The target is adenine phosphoribosyltransferase from Actinomycetes, an enzyme of purine salvage. The site addressed here spans a pair of strands and the turn between them, several neighbouring loops and a stretch of helix. The binder is an antibody Fv.

Target sequence: MSGPVGDAGAEVAATVSTGMRDVQDFPLPGVLFKDISPLLADPQAFGMAVRALADAARAAGGVDLVSGVEARGFVLAAALANELNCGLVLVRKAGKLPPPTVTREYQLEYGTAVLEVPLGVLDGRRVYVVDDVLATGGTLAAATQLLTEAGAEISGTGVLLEIGFLNGRAALSGLSGSSGPRVTALLRV

Starting design: VH: EVKLEESGGGLVQPGGSMKLSCVASGFTFSKIFMNWVRQSPEKGLDWVAEINPKEDNSVTHYAESVKGRFTISRDDSKNSVYLQMNNLRPEDTGIYYCTPGFGPYAYWGQGTLVTVSA VL: DVVMTQTPLSLPVSLGDQASISCRSSQSVVGISGSNGLHWFLQKPGQSPKLLIYKASNRASGVPERFSGSGSGTDFTLKISRVEAEDLGVYFCSQTAKLPYTFGGGTKLEIK

Backbone model:
Amino acid sequence: MSGPVGDAGAEVAATVSTGMRDVQDFPLPGVLFKDISPLLADPQAFGMAVRALADAARAAGGVDLVSGVEARGFVLAAALANELNCGLVLVRKAGKLPPPTVTREYQLEYGTAVLEVPLGVLDGRRVYVVDDVLATGGTLAAATQLLTEAGAEISGTGVLLEIGFLNGRAALSGLSGSSGPRVTALLRV
Amino acid sequence: EVKLEESGGGLVQPGGSMKLSCVASGFTFSKIFMNWVRQSPEKGLDWVAEINPKEDNSVTHYAESVKGRFTISRDDSKNSVYLQMNNLRPEDTGIYYCTPGFGPYAYWGQGTLVTVSA
Amino acid sequence: DVVMTQTPLSLPVSLGDQASISCRSSQSVVGISGSNGLHWFLQKPGQSPKLLIYKASNRASGVPERFSGSGSGTDFTLKISRVEAEDLGVYFCSQTAKLPYTFGGGTKLEIK
């Protein structure tokens, strides 16, 4: 009777679970990569995931912009922004956005990442952040901090999959303190 | 299995130049941050430079002591990372290692010795 | 720069003893994800460093259970519960939380 668990109910969790493919030892030995291509290619699964994230975003309060981190977060963010009838802002690796930008270096597990967002479009805007997988939370924490430094109010964070033993949810809570933005994961493993 | 093989070291006079190479295998090289770290009896282990994957725009970072003199680069088609060293100083003497980024994937080659003799 | 200070510099032991090595950083090495960017390595004479412990407390693949790491923020400890001959060498801590990445000066574990 135990089935997939997630923040948007068992049916959504099961749909996300069947839409992912495990790729062992990519890109390094010991890493299990979660490939979301099957979910993206299935219109019913993809649509259900986007609607579930939209419900979570609406529950978090008003949303002016959706933000995603390149590259797979862009796909989800664009679909969600369209579903919510709101705007989109991209978090990119440094050098990929035209100036002016807000740019910050972040120490991730594998090295120093440099992320940036456009200057001047985020001031006072309520932003919902999405990505495909919440693992250690380093990339999402960096993106959330960068958006906040650029003037955004973070309304919440949504992901398709949370890998629970990597404690990524705690990384996002640490940035926001005890009253931080809600984290929604459609599937938790 | 992960393998790293450094080469290109040797004896050089102060002010000289040298290029180190490292060939890697056993992982998806194009996705991985690569580093040079050196070791000497006087200074111990000393981080030199880092280069990001191509998808991260191959961003580079350098220790202050080598900035402007050393250039890290990569060629993903050859699974290789390089360190061009110019205007060498005696304090650059040491064993140079290439290594994938710090953290759970800290594999080291055998190193290549650079001797800058005044 | 984050300065990494190891103590002791030399640690003579008998086989079977417990050993404890300290690493202290001049600034917090807690990274953006909330984890400690502090790692431990062993280097034997004539060899490259080998990773033992990453993110303060996680054993790398193939590392015996007699090795354990603890600590948070600025104060870290590596413990070896029963020293074996293969454990002898120089131990280094390093941090990857802030550029430039830095290393401790090393602790030589040697037979009395």
């Amino acid at each position: 009777m135990s089935g997939p668990v997630g923040d948007a109910g068992a049916e959504v969790a099961a749909t996300v679970s069947t839409g992912m493919r495990d790729v062992q030892d990519f890109p390094l030995p010991g890493v299990l990569f979660k490939d979301i291509s099957p979910l993206l290619a299935d219109p019913q699964a993809f649509g259900m995931a986007v609607r579930a994230l939209a419900d979570a975003a609406r529950a978090a309060g008003g949303v002016d912009l959706v933000s995603g981190v390149e590259a797979r977060g862009f796909v989800l963010a664009a679909a969600l922004a369209n579903e919510l009838n709101c705007g989109l802002v991209l978090v990119r690796k440094a050098g990929k956005l035209p100036p002016p930008t807000v740019t910050r270096e972040y120490q991730l597990e594998y090295g120093t990442a440099v992320l940036e967002v456009p200057l001047g479009v985020l001031d006072g805007r309520r932003v919902y952040v999405v990505d495909d997988v919440l693992a250690t939370g380093g990339t999402l924490a960096a993106a959330t901090q960068l958006l906040t430094e650029a003037g955004a109010e973070i309304s919440g964070t949504g992901v398709l999959l949370e890998i629970g033993f990597l404690n990524g949810r705690a990384a996002l809570s640490g940035l926001s303190g005890s009253s931080g933005p809600r984290v929604t994961a459609l599937l938790r493993v | 299995e992960v393998k790293l093989e450094e080469s290109g070291g040797g004896l050089v006079q102060p002010g000289g130049s040298m290029k180190l190479s490292c060939v890697a295998s056993g992982f998806t090289f194009s996705k991985i941050f690569m580093n040079w770290v050196r070791q000497s009896p006087e200074k111990g282990l000393d981080w030199v430079a880092e280069i990001n994957p191509k998808e991260d725009n191959s961003v580079t970072h350098y220790a202050e002591s080598v900035k402007g003199r050393f250039t890290i680069s990569r060629d993903d088609s050859k699974n290789s990372v390089y360190l061009q060293m110019n205007n060498l100083r005696p304090e650059d003497t040491g064993i140079y290692y290439c290594t994938p980024g710090f953290g759970p994937y800290a594999y080291w080659g055998q190193g290549t010795l650079v001797t800058v003799s005044a | 720069d984050v300065v990494m200070t190891q103590t002791p510099l030399s640690l003579p032991v008998s086989l079977g003893d417990q050993a404890s090595i300290s690493c202290r950083s001049s600034q917090s090495v807690v990274g953006i994800s909330g984890s400690n960017g502090l790692h431990w390595f062993l280097q034997k004479p004539g060899q490259s460093p080998k990773l033992l412990i990453y993110k303060a407390s996680n054993r790398a693949s193939g590392v015996p259970e007699r090795f354990s790491g603890s600590g948070s923020g600025t104060d870290f400890t590596l413990k070896i519960s029963r020293v074996e001959a293969e454990d002898l060498g120089v131990y280094f801590c390093s941090q990857t939380a802030k550029l430039p990445y830095t290393f401790g000066g090393g602790t030589k574990l040697e037979i009395k």

Residues are numbered sequentially along each chain, not by an antibody convention. At the start, the heavy chain meets the target's F26–P29 loop, its K93–K96 segment and the turn around Y110, while the light chain reaches Y106, E109, T112 and the helix bearing A141. Every structure and binding outcome described here is computed; none has been measured. Each step alters the template, meaning the best design up to that point.

## Step 1: heavy-chain F102T

Heavy-chain F102, in CDR-H3, only grazes target E109 and Y110. The swap F102T replaces its ring with a small polar side chain, and is predicted to boost binding.

Threonine touches the same residues just as lightly, while heavy-chain E50 loses a hydrogen bond to target T112. These contacts do not explain the gain, though the ring may have been bulk with little to do. F102T joins the template.

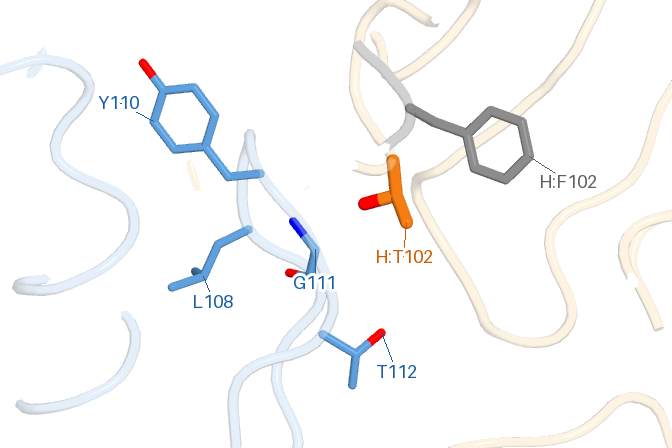
Heavy-chain F102T near target L108, Y110, G111 and T112, with the old side chain gray, the new one orange and target residues blue. These views use one predicted model apiece and draw its polar contacts as dashes; the discussion ignores those that don't recur across predictions.

## Step 2: heavy-chain G101F

Next door, heavy-chain G101 makes glancing contact with target Y110. With G101F, predicted binding is essentially unchanged.

The phenylalanine finds no lasting partner on the target, so the position seems to tolerate bulk without using it. The template stays as it is.

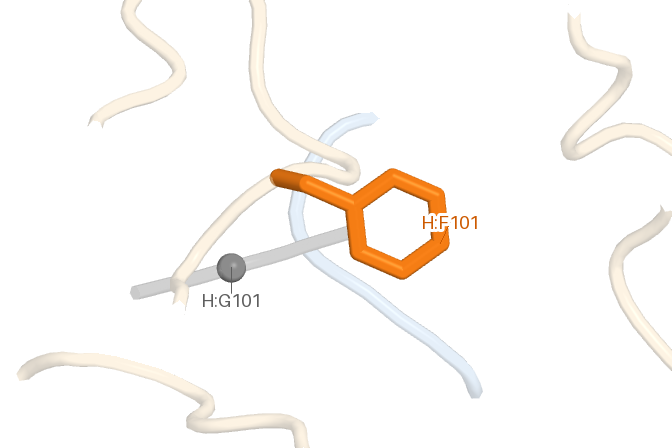
Heavy-chain G101F, with the old binder laid onto the new pose and no target residue near enough to draw.

## Step 3: heavy-chain E55A

In CDR-H2, the backbone of heavy-chain E55 hydrogen-bonds to target K96. Trimming the side chain with E55A is predicted to diminish binding sharply.

No reliable docking arrangement emerges. Alanine can make the same backbone bond, so that contact alone does not account for the loss. The glutamate's charge may matter beside target K93 and K96. E55 is kept.

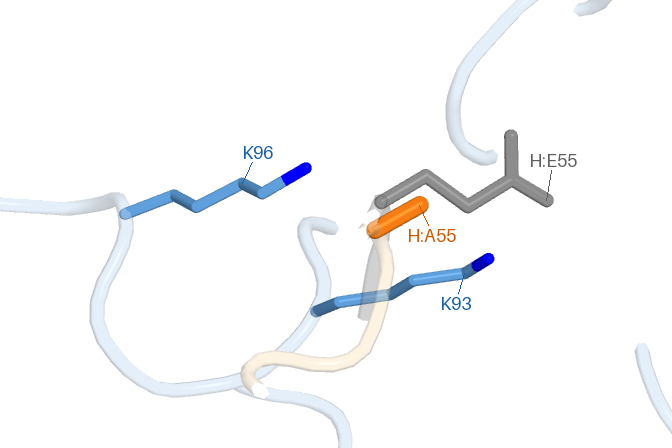
Heavy-chain E55A beside target K93 and K96.

## Step 4: light-chain S35K and A97Q

Light-chain S35, in CDR-L1, has no steady target contact, and light-chain A97, in CDR-L3, brushes target Q107. Together, S35K and A97Q are predicted to diminish binding greatly.

The model cannot place this variant with confidence. Both swaps lengthen small side chains and might crowd the interface, but their effects cannot be separated. Neither is retained.

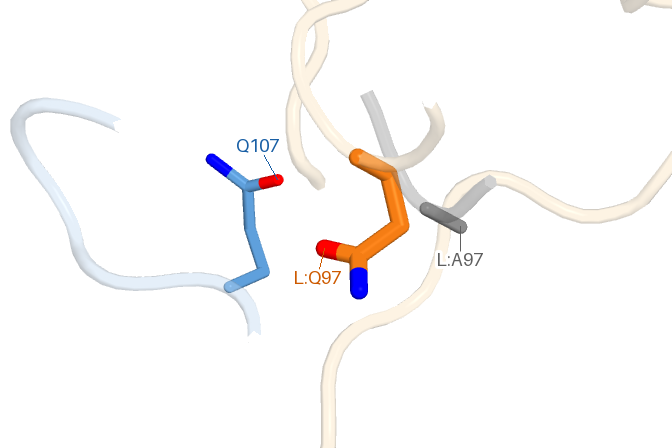
Light-chain A97Q beside target Q107.

## Step 5: heavy-chain K31D

Heavy-chain K31, in CDR-H1, lies against target F26 and P27. K31D shortens the side chain and reverses its charge. Predicted binding falls steeply.

The pose becomes uncertain. Lysine's long hydrocarbon stem can cover nonpolar rings, whereas aspartate would probably put a charge against them. The template keeps its lysine.

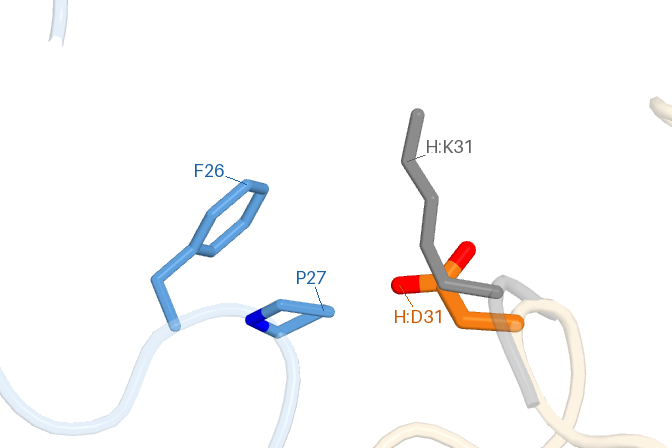
Heavy-chain K31D next to target F26 and P27.

## Step 6: heavy-chain D56E and light-chain S33R

Heavy-chain D56 rests against target K93 and forms a salt bridge with it, while light-chain S33 sits on target T136. The combination of D56E and S33R is predicted to diminish binding severely.

No dependable pose remains. The longer acid could misalign the salt bridge, or arginine could be too large for the serine's place; this step cannot say which. Both swaps are dropped.

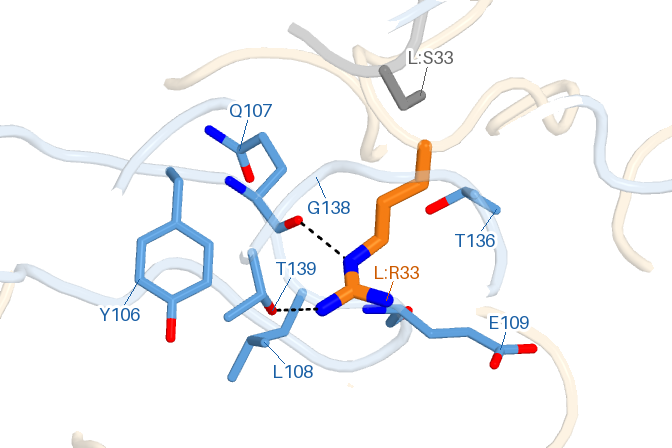
Light-chain S33R among target Y106 to E109, T136, G138 and T139.

## Step 7: heavy-chain P104V

Heavy-chain P104, in CDR-H3, is only just in contact with target E109. The swap P104V brings a large drop in predicted binding.

The variant has no well-defined position on the target. So slight a contact hardly explains this, and proline's restraint on the loop backbone may be what counts. P104 stays.

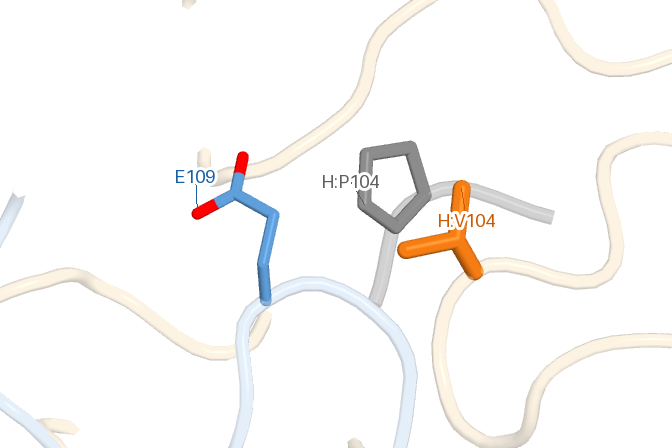
Heavy-chain P104V near target E109.

## Step 8: light-chain K55R

Light-chain K55, in CDR-L2, forms a salt bridge with target E109. K55R preserves the positive charge, and is predicted to leave binding about where it was.

Arginine only skims E109, while heavy-chain Y105 gains packing against target V31. Either the salt bridge contributes little or the new contact offsets its loss. The swap is not adopted.

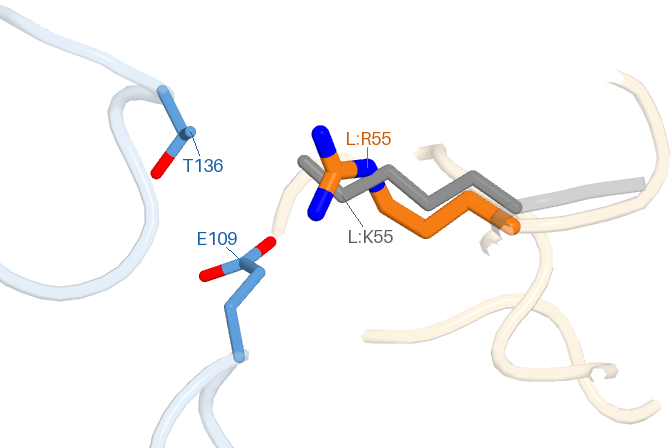
Light-chain K55R with target E109 and T136.

## Step 9: heavy-chain F33A

The ring of heavy-chain F33, in CDR-H1, covers target Y110 and G111. Removing it with F33A is predicted to diminish binding markedly.

The complex cannot be modelled confidently. A glycine in the target lets a flat ring approach the backbone closely, and alanine presumably leaves that space empty. F33 remains.

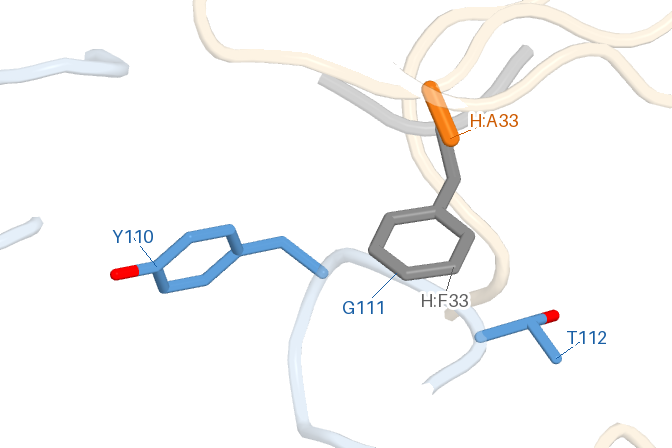
Heavy-chain F33A at target Y110, G111 and T112.

## Step 10: light-chain S33L

Light-chain S33, which contacts target T136, now changes alone, through S33L. The prediction is for greatly diminished binding.

Yet leucine touches more of the target, reaching G137 and G138 as well as T136, and heavy-chain E50 regains its hydrogen bond to target T112. Added contact need not mean a better fit. This glycine-rich spot may favor a small polar residue, which would also fit the result with arginine in step 6. Serine is kept.

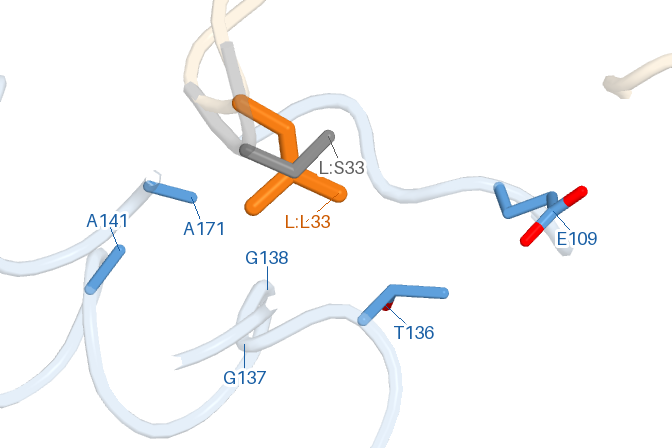
Light-chain S33L among target E109, T136 to G138, A141 and A171.

## Step 11: light-chain I32E

Light-chain I32, in CDR-L1, nestles against target Y106, G138, A141 and A142. Introducing a charge with I32E is predicted to diminish binding strongly.

Glutamate keeps contact with Y106 and forms a salt bridge with target R104, but leaves the helix. Elsewhere, heavy-chain F33 gains contact with target L108, heavy-chain N57 with target K96, and the backbone of light-chain T96 bonds to target Q107. These additions apparently cannot replace a nonpolar side chain seated on a nonpolar patch. The template is unchanged.

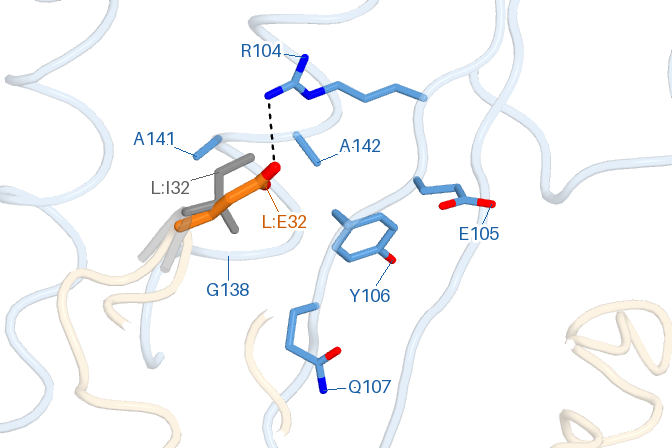
Light-chain I32E with target R104 to Q107, G138, A141 and A142.

## Step 12: heavy-chain N52I and light-chain I32P

Heavy-chain N52, in CDR-H2, hydrogen-bonds to the backbone of target T112, and light-chain I32 occupies the patch between target Y106 and the helix. Pairing N52I with I32P lowers predicted binding by a wide margin.

No convincing pose is found. An isoleucine side chain cannot hydrogen-bond, and proline has less reach and may distort CDR-L1. Either could be responsible, and both are discarded.

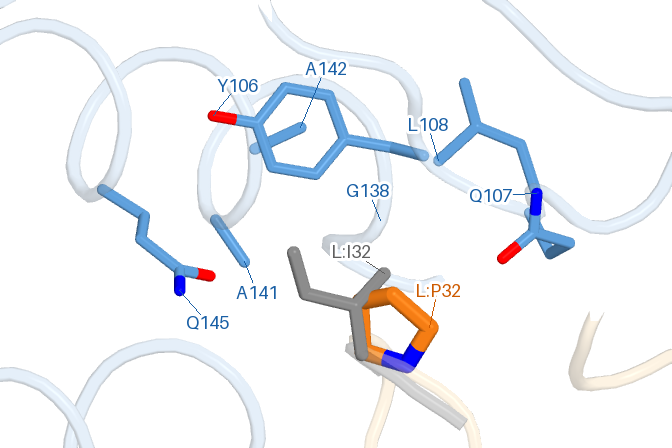
Light-chain I32P, laid onto the earlier design's pose, near target Y106 to L108, G138, A141, A142 and Q145.

## Step 13: heavy-chain G103N

Heavy-chain G103, in CDR-H3, makes a backbone-to-backbone hydrogen bond with target E109. Giving it a side chain through G103N is predicted to diminish binding drastically.

The variant's placement is unreliable. Glycine probably permits the close approach or the backbone angles that this bond requires. G103 is retained.

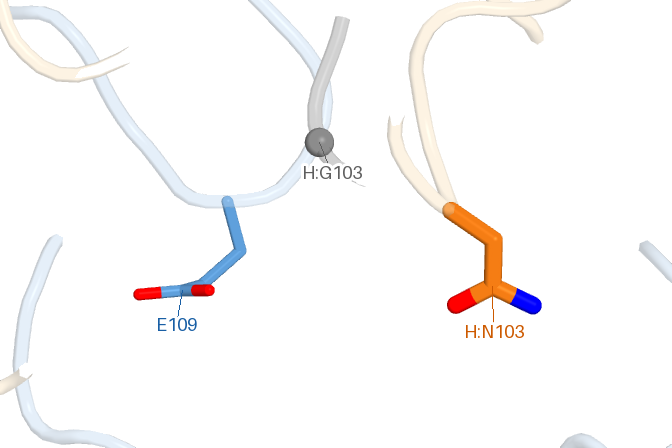
Heavy-chain G103N, laid onto the earlier design's pose, near target E109.

## Step 14: heavy-chain G101F and light-chain G31F

Heavy-chain G101 lightly touches target Y110, and light-chain G31, in CDR-L1, has no persistent contact. Making both phenylalanine, with G101F and G31F, is predicted to boost binding.

Heavy-chain F101 again finds no steady partner, but light-chain F31 lies along target Q107, L108 and E109. Light-chain S35 gains a hydrogen bond to target E109, light-chain L99 reaches target Q107, and heavy-chain E50 recovers its bond to target T112. Because G101F alone made no clear difference, the light-chain ring is the likelier source of the gain, although it is never tried by itself. Both swaps enter the template.

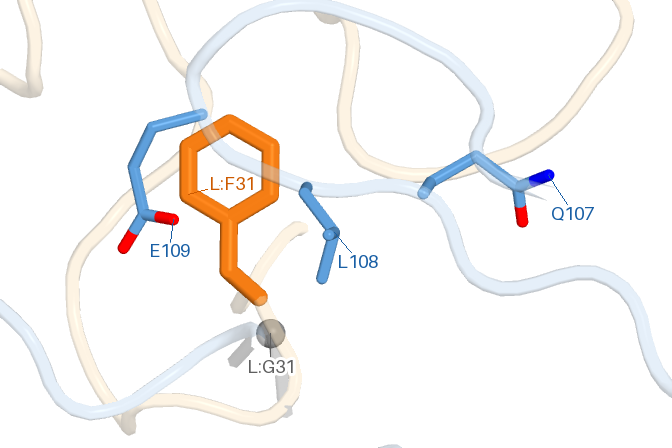
Light-chain G31F along target Q107, L108 and E109.

## The assembled interface

The best design overall carries heavy-chain G101F and F102T with light-chain G31F. Its predicted binding is far better than that of the starting design, and its interface is modelled with moderate confidence.

Final design: VH: EVKLEESGGGLVQPGGSMKLSCVASGFTFSKIFMNWVRQSPEKGLDWVAEINPKEDNSVTHYAESVKGRFTISRDDSKNSVYLQMNNLRPEDTGIYYCTPFTGPYAYWGQGTLVTVSA VL: DVVMTQTPLSLPVSLGDQASISCRSSQSVVFISGSNGLHWFLQKPGQSPKLLIYKASNRASGVPERFSGSGSGTDFTLKISRVEAEDLGVYFCSQTAKLPYTFGGGTKLEIK

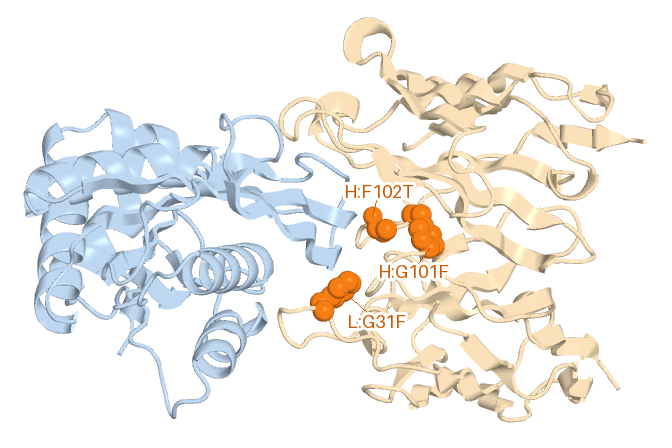
The final complex, with the target pale blue, the binder pale orange and side chains that differ from the start as orange spheres.

The predictions favor nonpolar cover on the target's exposed strand, turn and helix. That means an aromatic ring at light-chain 31 along Q107 to E109, another at heavy-chain 33 over Y110 and G111, and isoleucine at light-chain 32 between Y106 and the helix. Heavy-chain K31 suits the target's F26 and P27.

Polar contacts surround this packing. Heavy-chain E55 and D56 face the target's lysines, while heavy-chain E50 and N52 and light-chain Y101 hydrogen-bond to target T112, though of these only E55 is tested alone. In the final model, light-chain S33 and S35 bond to target E109, and heavy-chain T102 bonds to the backbone of target Y110. Heavy-chain G103 and P104 are best preserved, whereas heavy-chain 101 and light-chain 55 show some latitude.

The predictions disfavor bulk at light-chain 33, acids at light-chain 32 or heavy-chain 31, and cutting heavy-chain F33 or E55 back to alanine, and they give no reason to trade a well-seated side chain for extra contacts elsewhere.